Engineer: The target is a thioredoxin family protein from a Rhodocyclaceae bacterium.

Target sequence: MTTDYTPDAIDQALIDAAAGPLLLDFGTNWCGWCRSARPLVDEIVAAHPLLRHVRIEDGPGRRLGRRYRVRHWPTLVLLSGGEERARVVRPGARDDLAPLLAHLDSQPE

Starting minibinder: SNRRRSRLLVNLFRRLARLVDGPARAFAEKIVRMFPGADDIKDFMLEEVFPYALEIFPPEYREEIRRMYRRLQ

Predicted starting complex, target first:
């Protein structure tokens, strides 16, 4: 699991090949909203061991950020089976992550 | 235009990088690498750059940074 946003953290081929739930987390290490959201997101990730979490640096000309239509930082996109299941933008409290939890907590165990 | 905004942003931070040290210098250098020649700069990206710059730069540079932020809006 990554703890920092990096520009080449994952590519579309690896996203398409992911076997389980995948949380794409678009942002930057210096973005204020990203820094505030980090402990909330890290708690969710720690509670769901089968969830893969990848922090992807976004910016001008970044292909994945454009493909997933990132318009604010951070943007969290939950994928399963190659399809987007939920999206959260700029979570400020745990309740803002409810769309992710709704999908993740519907899974056994 | 977004190309002109990129050029102005990069020119500011390239110059500031030569005048400061530490985290402010590292950030300025990161901005120069992230934005050169980009044609899809969005307003939300500038809204993230400038508040952080104002947080970490020495006080003597903050008015110049604020002036550029206003100019790019």
């Amino acid at each position: 699991m990554t703890t920092d946003y990096t520009p080449d953290a994952i590519d579309q081929a690896l996203i398409d090949a992911a076997a389980g739930p995948l949380l794409l987390d678009f942002g930057t290490n210096w973005c204020g909203w990203c820094r505030s959201a980090r402990p909330l997101v890290d708690e969710i990730v720690a509670a769901h061991p089968l969830l893969r979490h990848v922090r992807i640096e976004d910016g001008p000309g970044r292909r994945l950020g454009r493909r997933y239509r990132v318009r604010h930082w951070p943007t969290l996109v939950l994928l399963s089976g190659g399809e987007e299941r939920a999206r959260v933008v700029r979570p400020g409290a745990r309740d803002d992550l409810a769309p992710l939890l709704a999908h993740l907590d519907s899974q056994p165990e | 235009s977004n190309r002109r905004r990129s050029r102005l942003l990069v020119n500011l931070f390239r110059r500031l990088a030569r005048l400061v040290d530490g985290p402010a210098r590292a950030f300025a250098e990161k901005i120069v690498r992230m934005f050169p020649g980009a044609d899809d700069i969005k307003d939300f990206m500038l809204e993230e750059v400038f508040p952080y710059a104002l947080e970490i730069f020495p006080p003597e540079y903050r008015e110049e940074i604020r002036r550029m932020y206003r100019r790019l809006q």

Analyst: Every structure here, and every gain, loss or tie in binding, is computed rather than measured.

Engineer: Suppose someone swaps in E48D on the binder's third helix. Would that be an upgrade for binding?

Analyst: No, a predicted downgrade. Like glutamate, the shorter aspartate lies against the target's W30, C31 and W73 and forms a salt bridge with its R90. Elsewhere, binder A38 leaves target P60. Holding the charge closer to the backbone may be awkward beside those tryptophans.

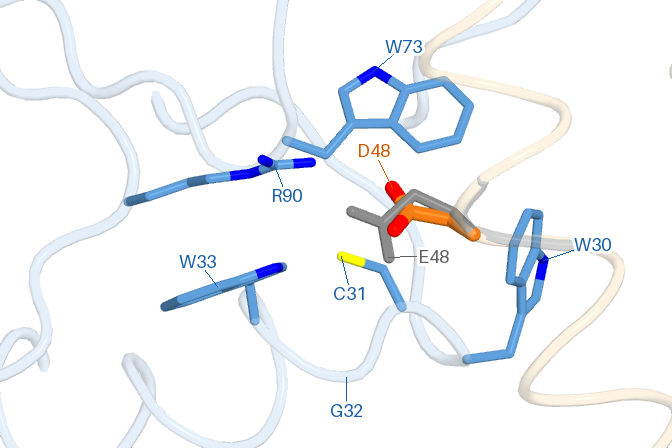
E48D near target W30, C31, W73 and R90, with the old side chain gray, the new one orange and target residues blue. Here and below, any dashes link polar atoms that lie close in one sampled model; a bond that most other predictions lack is treated as absent in the text.

Engineer: With F44N, in the same helix, is binding tightened or loosened?

Analyst: Loosened, by the look of the prediction. The phenylalanine rests against the target's R71, H72 and W73, while asparagine reaches only H72. Binder I31 also loses target W30. Binder K42 gains a salt bridge to target D58 and a hydrogen bond to the V70 backbone, but these apparently cannot replace the ring.

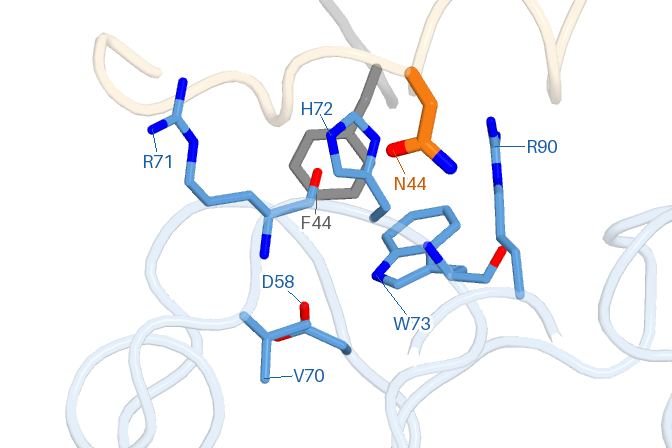
F44N beside target R71, H72 and W73, with D58 and V70 also drawn.

Engineer: Would F35L, in the second helix, hurt the binder's grip?

Analyst: Yes, it is predicted to weaken binding sharply. F35 sits against target P60, a typical pairing of aromatic ring and proline. With leucine, the binder has no reliable placement on the target, so I can't say which contacts give way.

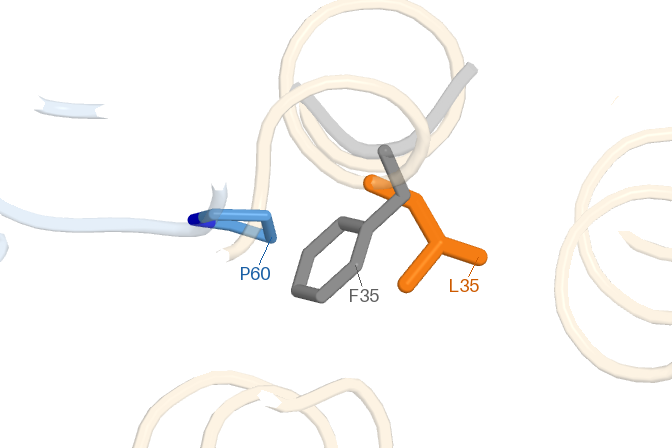
F35L near target P60, with the variant laid onto the earlier design's pose.

Engineer: Estimate whether D40A improves, impairs or maintains binding.

Analyst: It likely impairs it, as modelled. From a binder loop, D40 touches target P60, hydrogen-bonds to the G61 backbone and pairs with the positive R66. Alanine keeps only the P60 contact, so the missing polar interactions probably account for the drop.

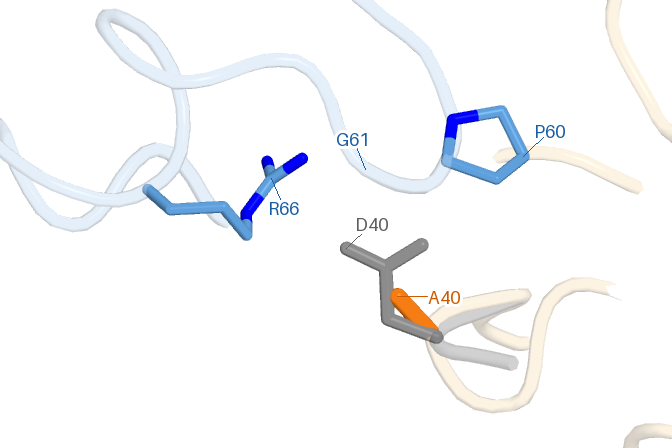
D40A beside target P60, G61 and R66.

Engineer: Would the binder bind better or worse after E48S?

Analyst: Better, the prediction says, and this becomes the running best. Serine still touches target W30, C31 and W73, while the salt bridge to R90 passes to binder E47. Binder M34 gains contact with target E57, though binder D40 loses its bridge to R66. Since aspartate fares worse here, I infer that this spot suits a side chain that is both small and uncharged.

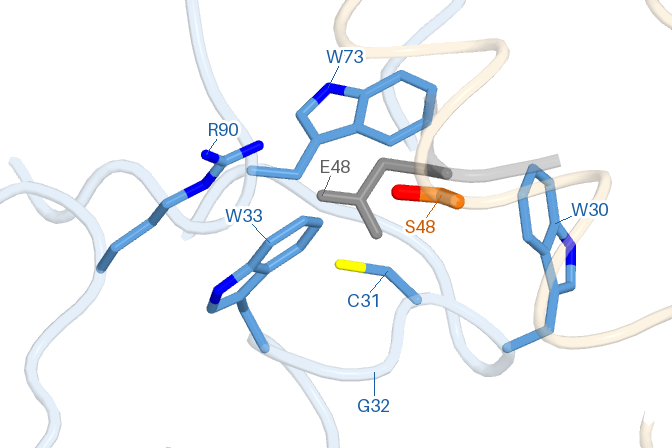
E48S among target W30, C31, W73 and R90.

Engineer: Suppose we add K42L, in the binder's loop. Is that an upgrade?

Analyst: No, a large predicted downgrade. Neither lysine nor leucine has a lasting contact with the target, yet the binder shifts, and its D40 loses both target P60 and the hydrogen bond to G61. The effect looks indirect, perhaps through the shape of the loop.

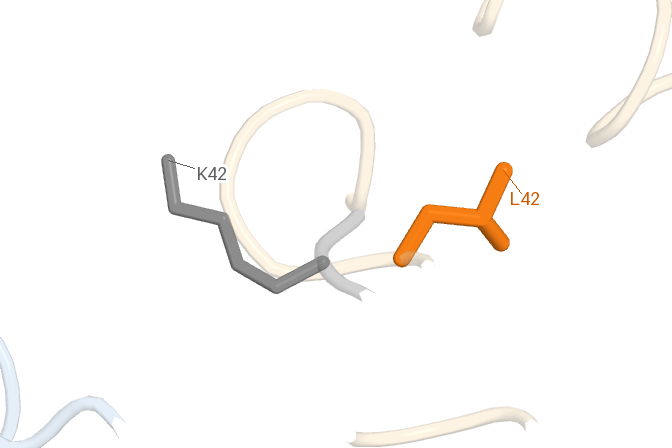
K42L, with no target residue close enough to be drawn.

Engineer: Does E55A tighten or loosen binding?

Analyst: It loosens it, going by the model. E55, on the binder's third helix, forms a salt bridge with R35 on a target helix. Alanine has neither the charge nor the reach and makes no stable contact, which suggests that this pairing matters.

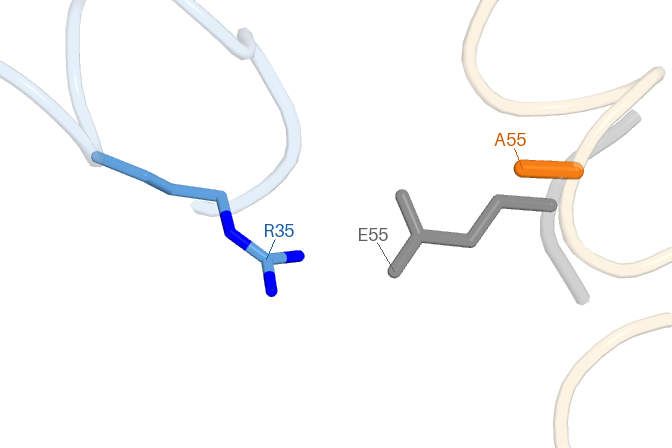
E55A opposite target R35.

Engineer: Would the F44E variant hurt the grip?

Analyst: Yes, weaker binding is expected. Glutamate touches and hydrogen-bonds to target H72, but gives up the ring's contacts with R71 and W73. Binder S48 and V49 also come away from target W30, though binder K30 now meets it. A hydrogen bond seems a poor trade for broad aromatic packing.

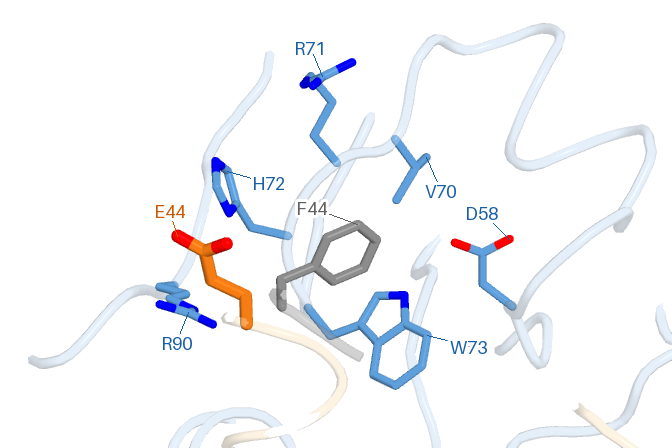
F44E beside target R71, H72 and W73.

Engineer: Does S48H improve, impair or maintain binding?

Analyst: It likely impairs it, and the predicted loss is large. Serine fits against target W30, C31 and W73, whereas the histidine variant yields no trustworthy binding arrangement. A bulky, rigid ring may not fit between the tryptophans.

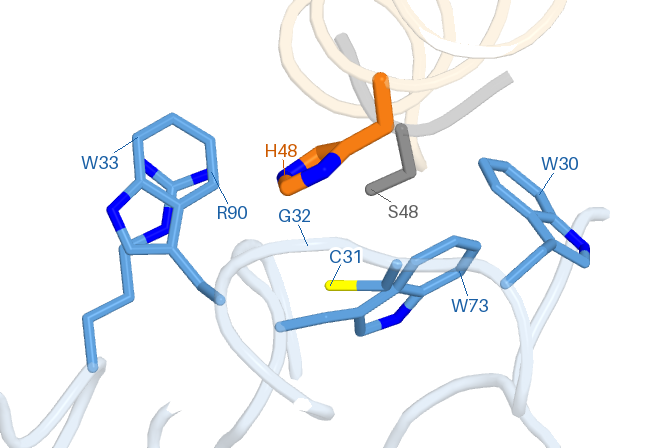
S48H near target W30, C31 and W73.

Engineer: Better or worse after P36D?

Analyst: Better, as computed, so it joins E48S in the running best. Position 36 lies in the binder's loop after the second helix, and neither residue contacts the target consistently. The contacts don't explain the gain, though replacing proline could let the loop relax.

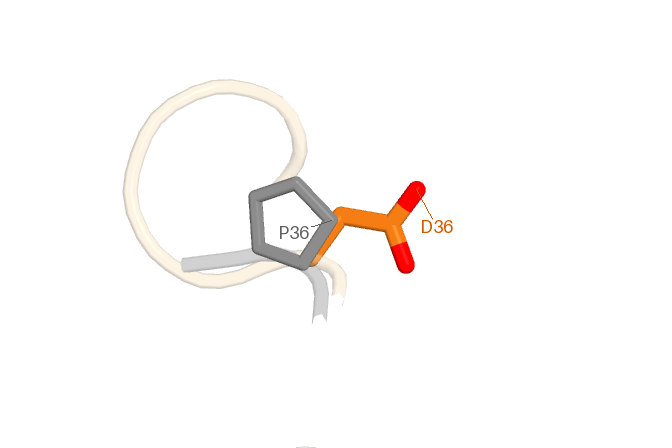
P36D, with no target residue near enough to appear.

Engineer: Suppose P51D goes in next. Would that be an upgrade?

Analyst: Yes, a predicted upgrade, and the running best is now E48S/P36D/P51D. Neither residue at 51 holds onto the target, and the only contact change is that binder S48 loses target C31. Proline lacks the backbone hydrogen that helices use for bonding, so replacing it may steady the third helix, which carries much of the interface.

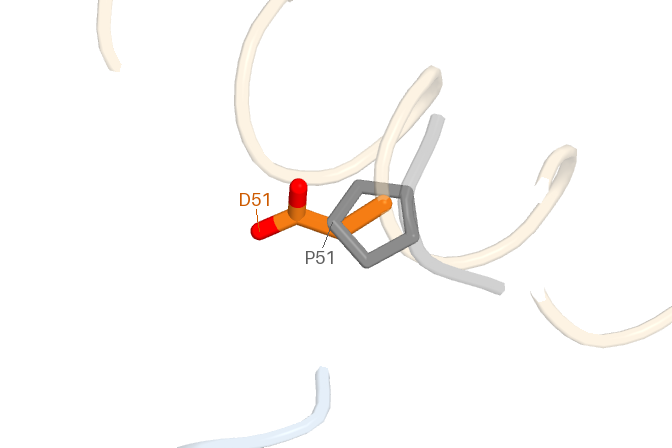
P51D, with no target residue within drawing range.

Engineer: With E47F, is binding tightened or loosened?

Analyst: Seemingly neither, in the prediction. This third-helix position trades a salt bridge with target R90 for ring contact with target W33. The two might offset each other, or neither may count for much. The running best keeps E47.

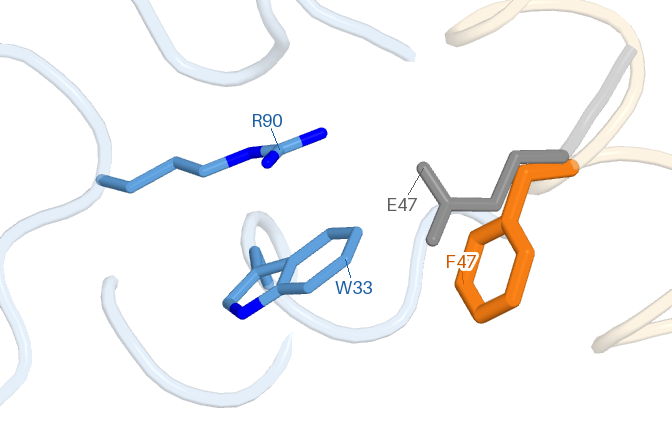
E47F near target W33 and R90.

Engineer: Would F35T hurt the binder's grip?

Analyst: No, predicted binding holds about steady, and F35 stays. Threonine only grazes target P60, but binder I41 now touches that proline and may compensate. So the ring is not indispensable here. The contacts don't explain why leucine fares so much worse, though that comparison uses the starting design.

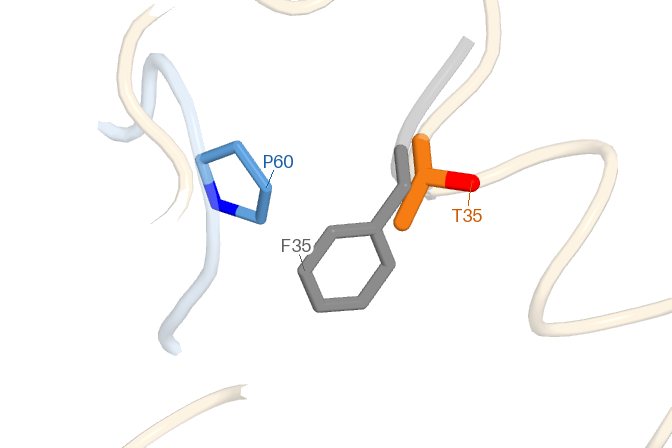
F35T beside target P60.

Engineer: What is your estimate for F27L: improves, impairs or maintains?

Analyst: Likely impairs, by a wide computed margin. Both residues reach target W30 from the binder's second helix, but with leucine, binder M34 loses target E57. A flat aromatic ring may match the tryptophan better or support the helix better. Merely keeping a hydrophobic contact is apparently not enough.

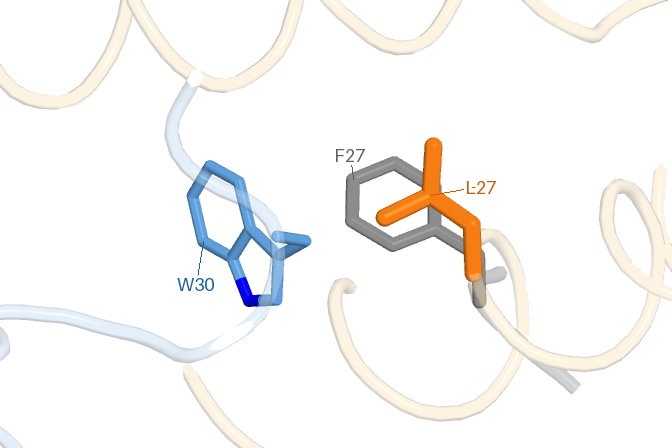
F27L against target W30.

Engineer: Would it bind better or worse after F44D?

Analyst: Worse, according to the prediction. Aspartate keeps target H72, hydrogen-bonds to the W73 backbone and forms a salt bridge with R90, while binder K42 picks up target R71. But the ring's packing against R71 and W73 is gone, and again polar gains don't seem to cover the loss.

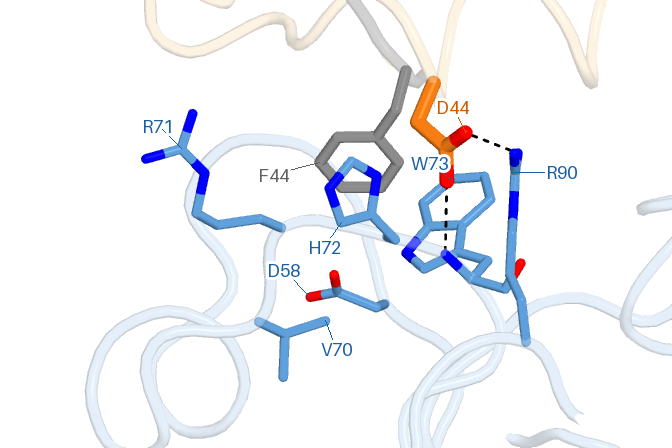
F44D among target R71, H72, W73 and R90.

Engineer: Suppose someone swaps in E47S. An upgrade?

Analyst: No, more of a wash in the model, so E47 remains. Serine drops the salt bridge to target R90 and puts no regular contact in its place. Together with E47F, this suggests that the bridge contributes little.

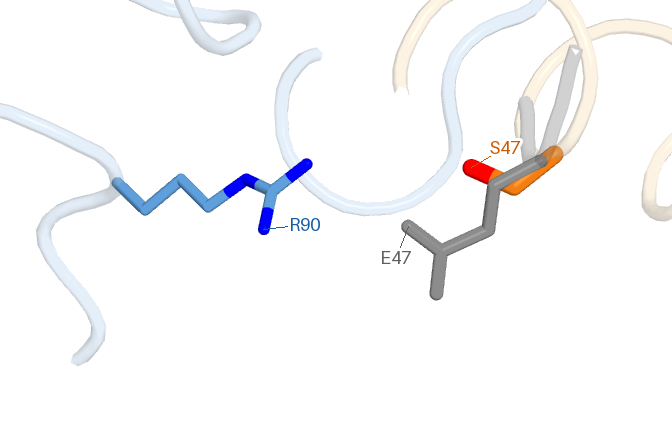
E47S near target R90.

Engineer: Is binding tightened or loosened with Y52I?

Analyst: Loosened, as predicted. Tyrosine and isoleucine both touch target W30 from the third helix. Binder F44 gains target V70, but binder K30 loses its salt bridge to target E57. Isoleucine branches close to the backbone and may sit differently against the tryptophan, disturbing that pairing.

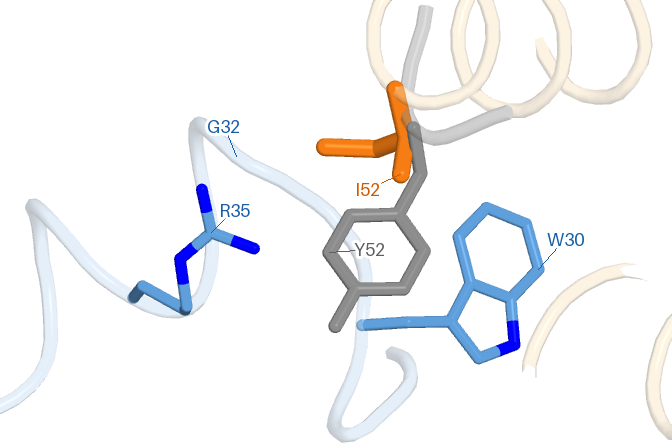
Y52I near target W30 and R35.

Engineer: Would F44N hurt the grip if it is made on the current running best?

Analyst: Yes, it is expected to weaken binding here too. This time asparagine keeps target R71, H72 and W73, and adds hydrogen bonds to the W73 backbone and to R90. Lost partners therefore can't explain it. Presumably the small amide covers the same residues less fully than phenylalanine does.

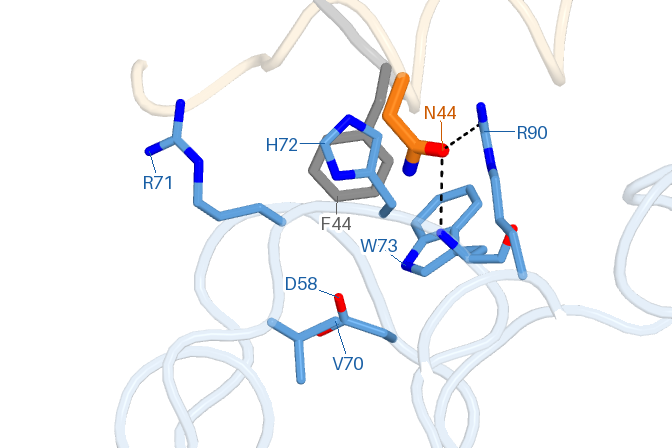
F44N on the updated binder, beside target R71, H72, W73 and R90.

Engineer: Estimate whether Y52Q improves, impairs or maintains binding.

Analyst: It likely maintains it, by the computed result, and Y52 stays. Glutamine still lies against target W30 and adds a hydrogen bond to R35. Binder F44 gains target V70, while binder M34 loses target E57. A long, flexible polar side chain seems able to stand in for tyrosine where isoleucine cannot.

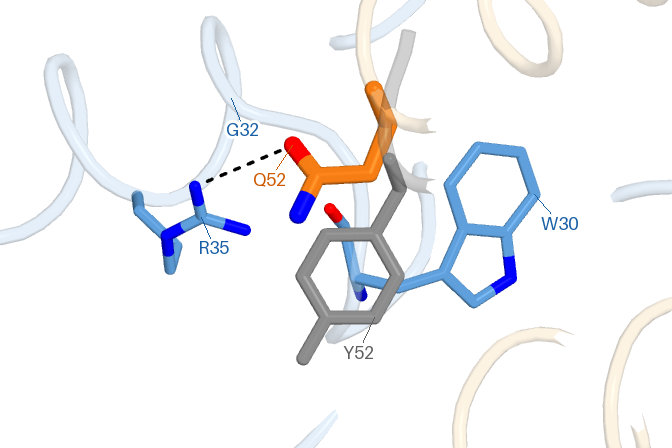
Y52Q beside target W30 and R35.

Engineer: Which design comes out best overall?

Analyst: E48S/P36D/P51D, which is predicted to bind far better than the start, with a confidently modelled interface.

Final sequence: SNRRRSRLLVNLFRRLARLVDGPARAFAEKIVRMFDGADDIKDFMLESVFDYALEIFPPEYREEIRRMYRRLQ

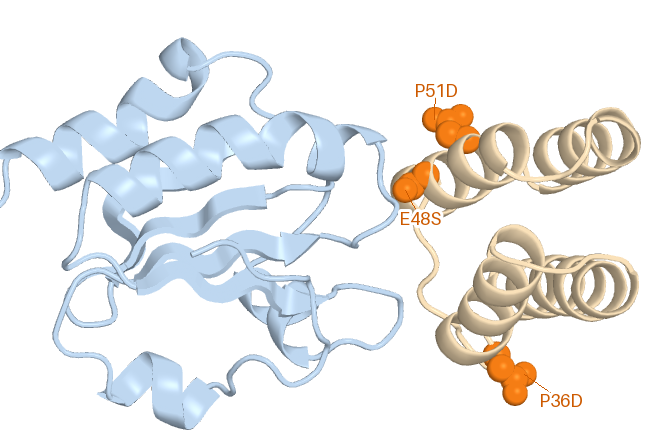
The final complex, with the target pale blue, the binder pale orange and the side chains that differ from the start as orange spheres.

Engineer: What does this target want from a binder?

Analyst: The predictions favor covering its W30, its P60 and its R71 to W73 stretch with largely nonpolar side chains. Binder F27, I31, M34 and Y52 gather around W30, while M34, F35, A38 and M45 meet P60. They favor phenylalanine at binder position 27 over leucine, and at 44, against R71, H72 and W73, over every polar replacement tried. Position 48, beside target W73, does best with a small, neutral serine.

Among polar contacts, they favor keeping binder D40 for the target's G61 backbone and binder E55 for its R35. Binder K30 also pairs with target E57, though it is never mutated. Position 47 is tolerant, 35 accepts threonine and 52 accepts glutamine. Away from direct contact, aspartate is preferred to proline at 36 and 51.

The predictions argue against an acid or histidine at 48, isoleucine at 52, and leucine at 35 or 42, even though K42 has no steady contact with the target.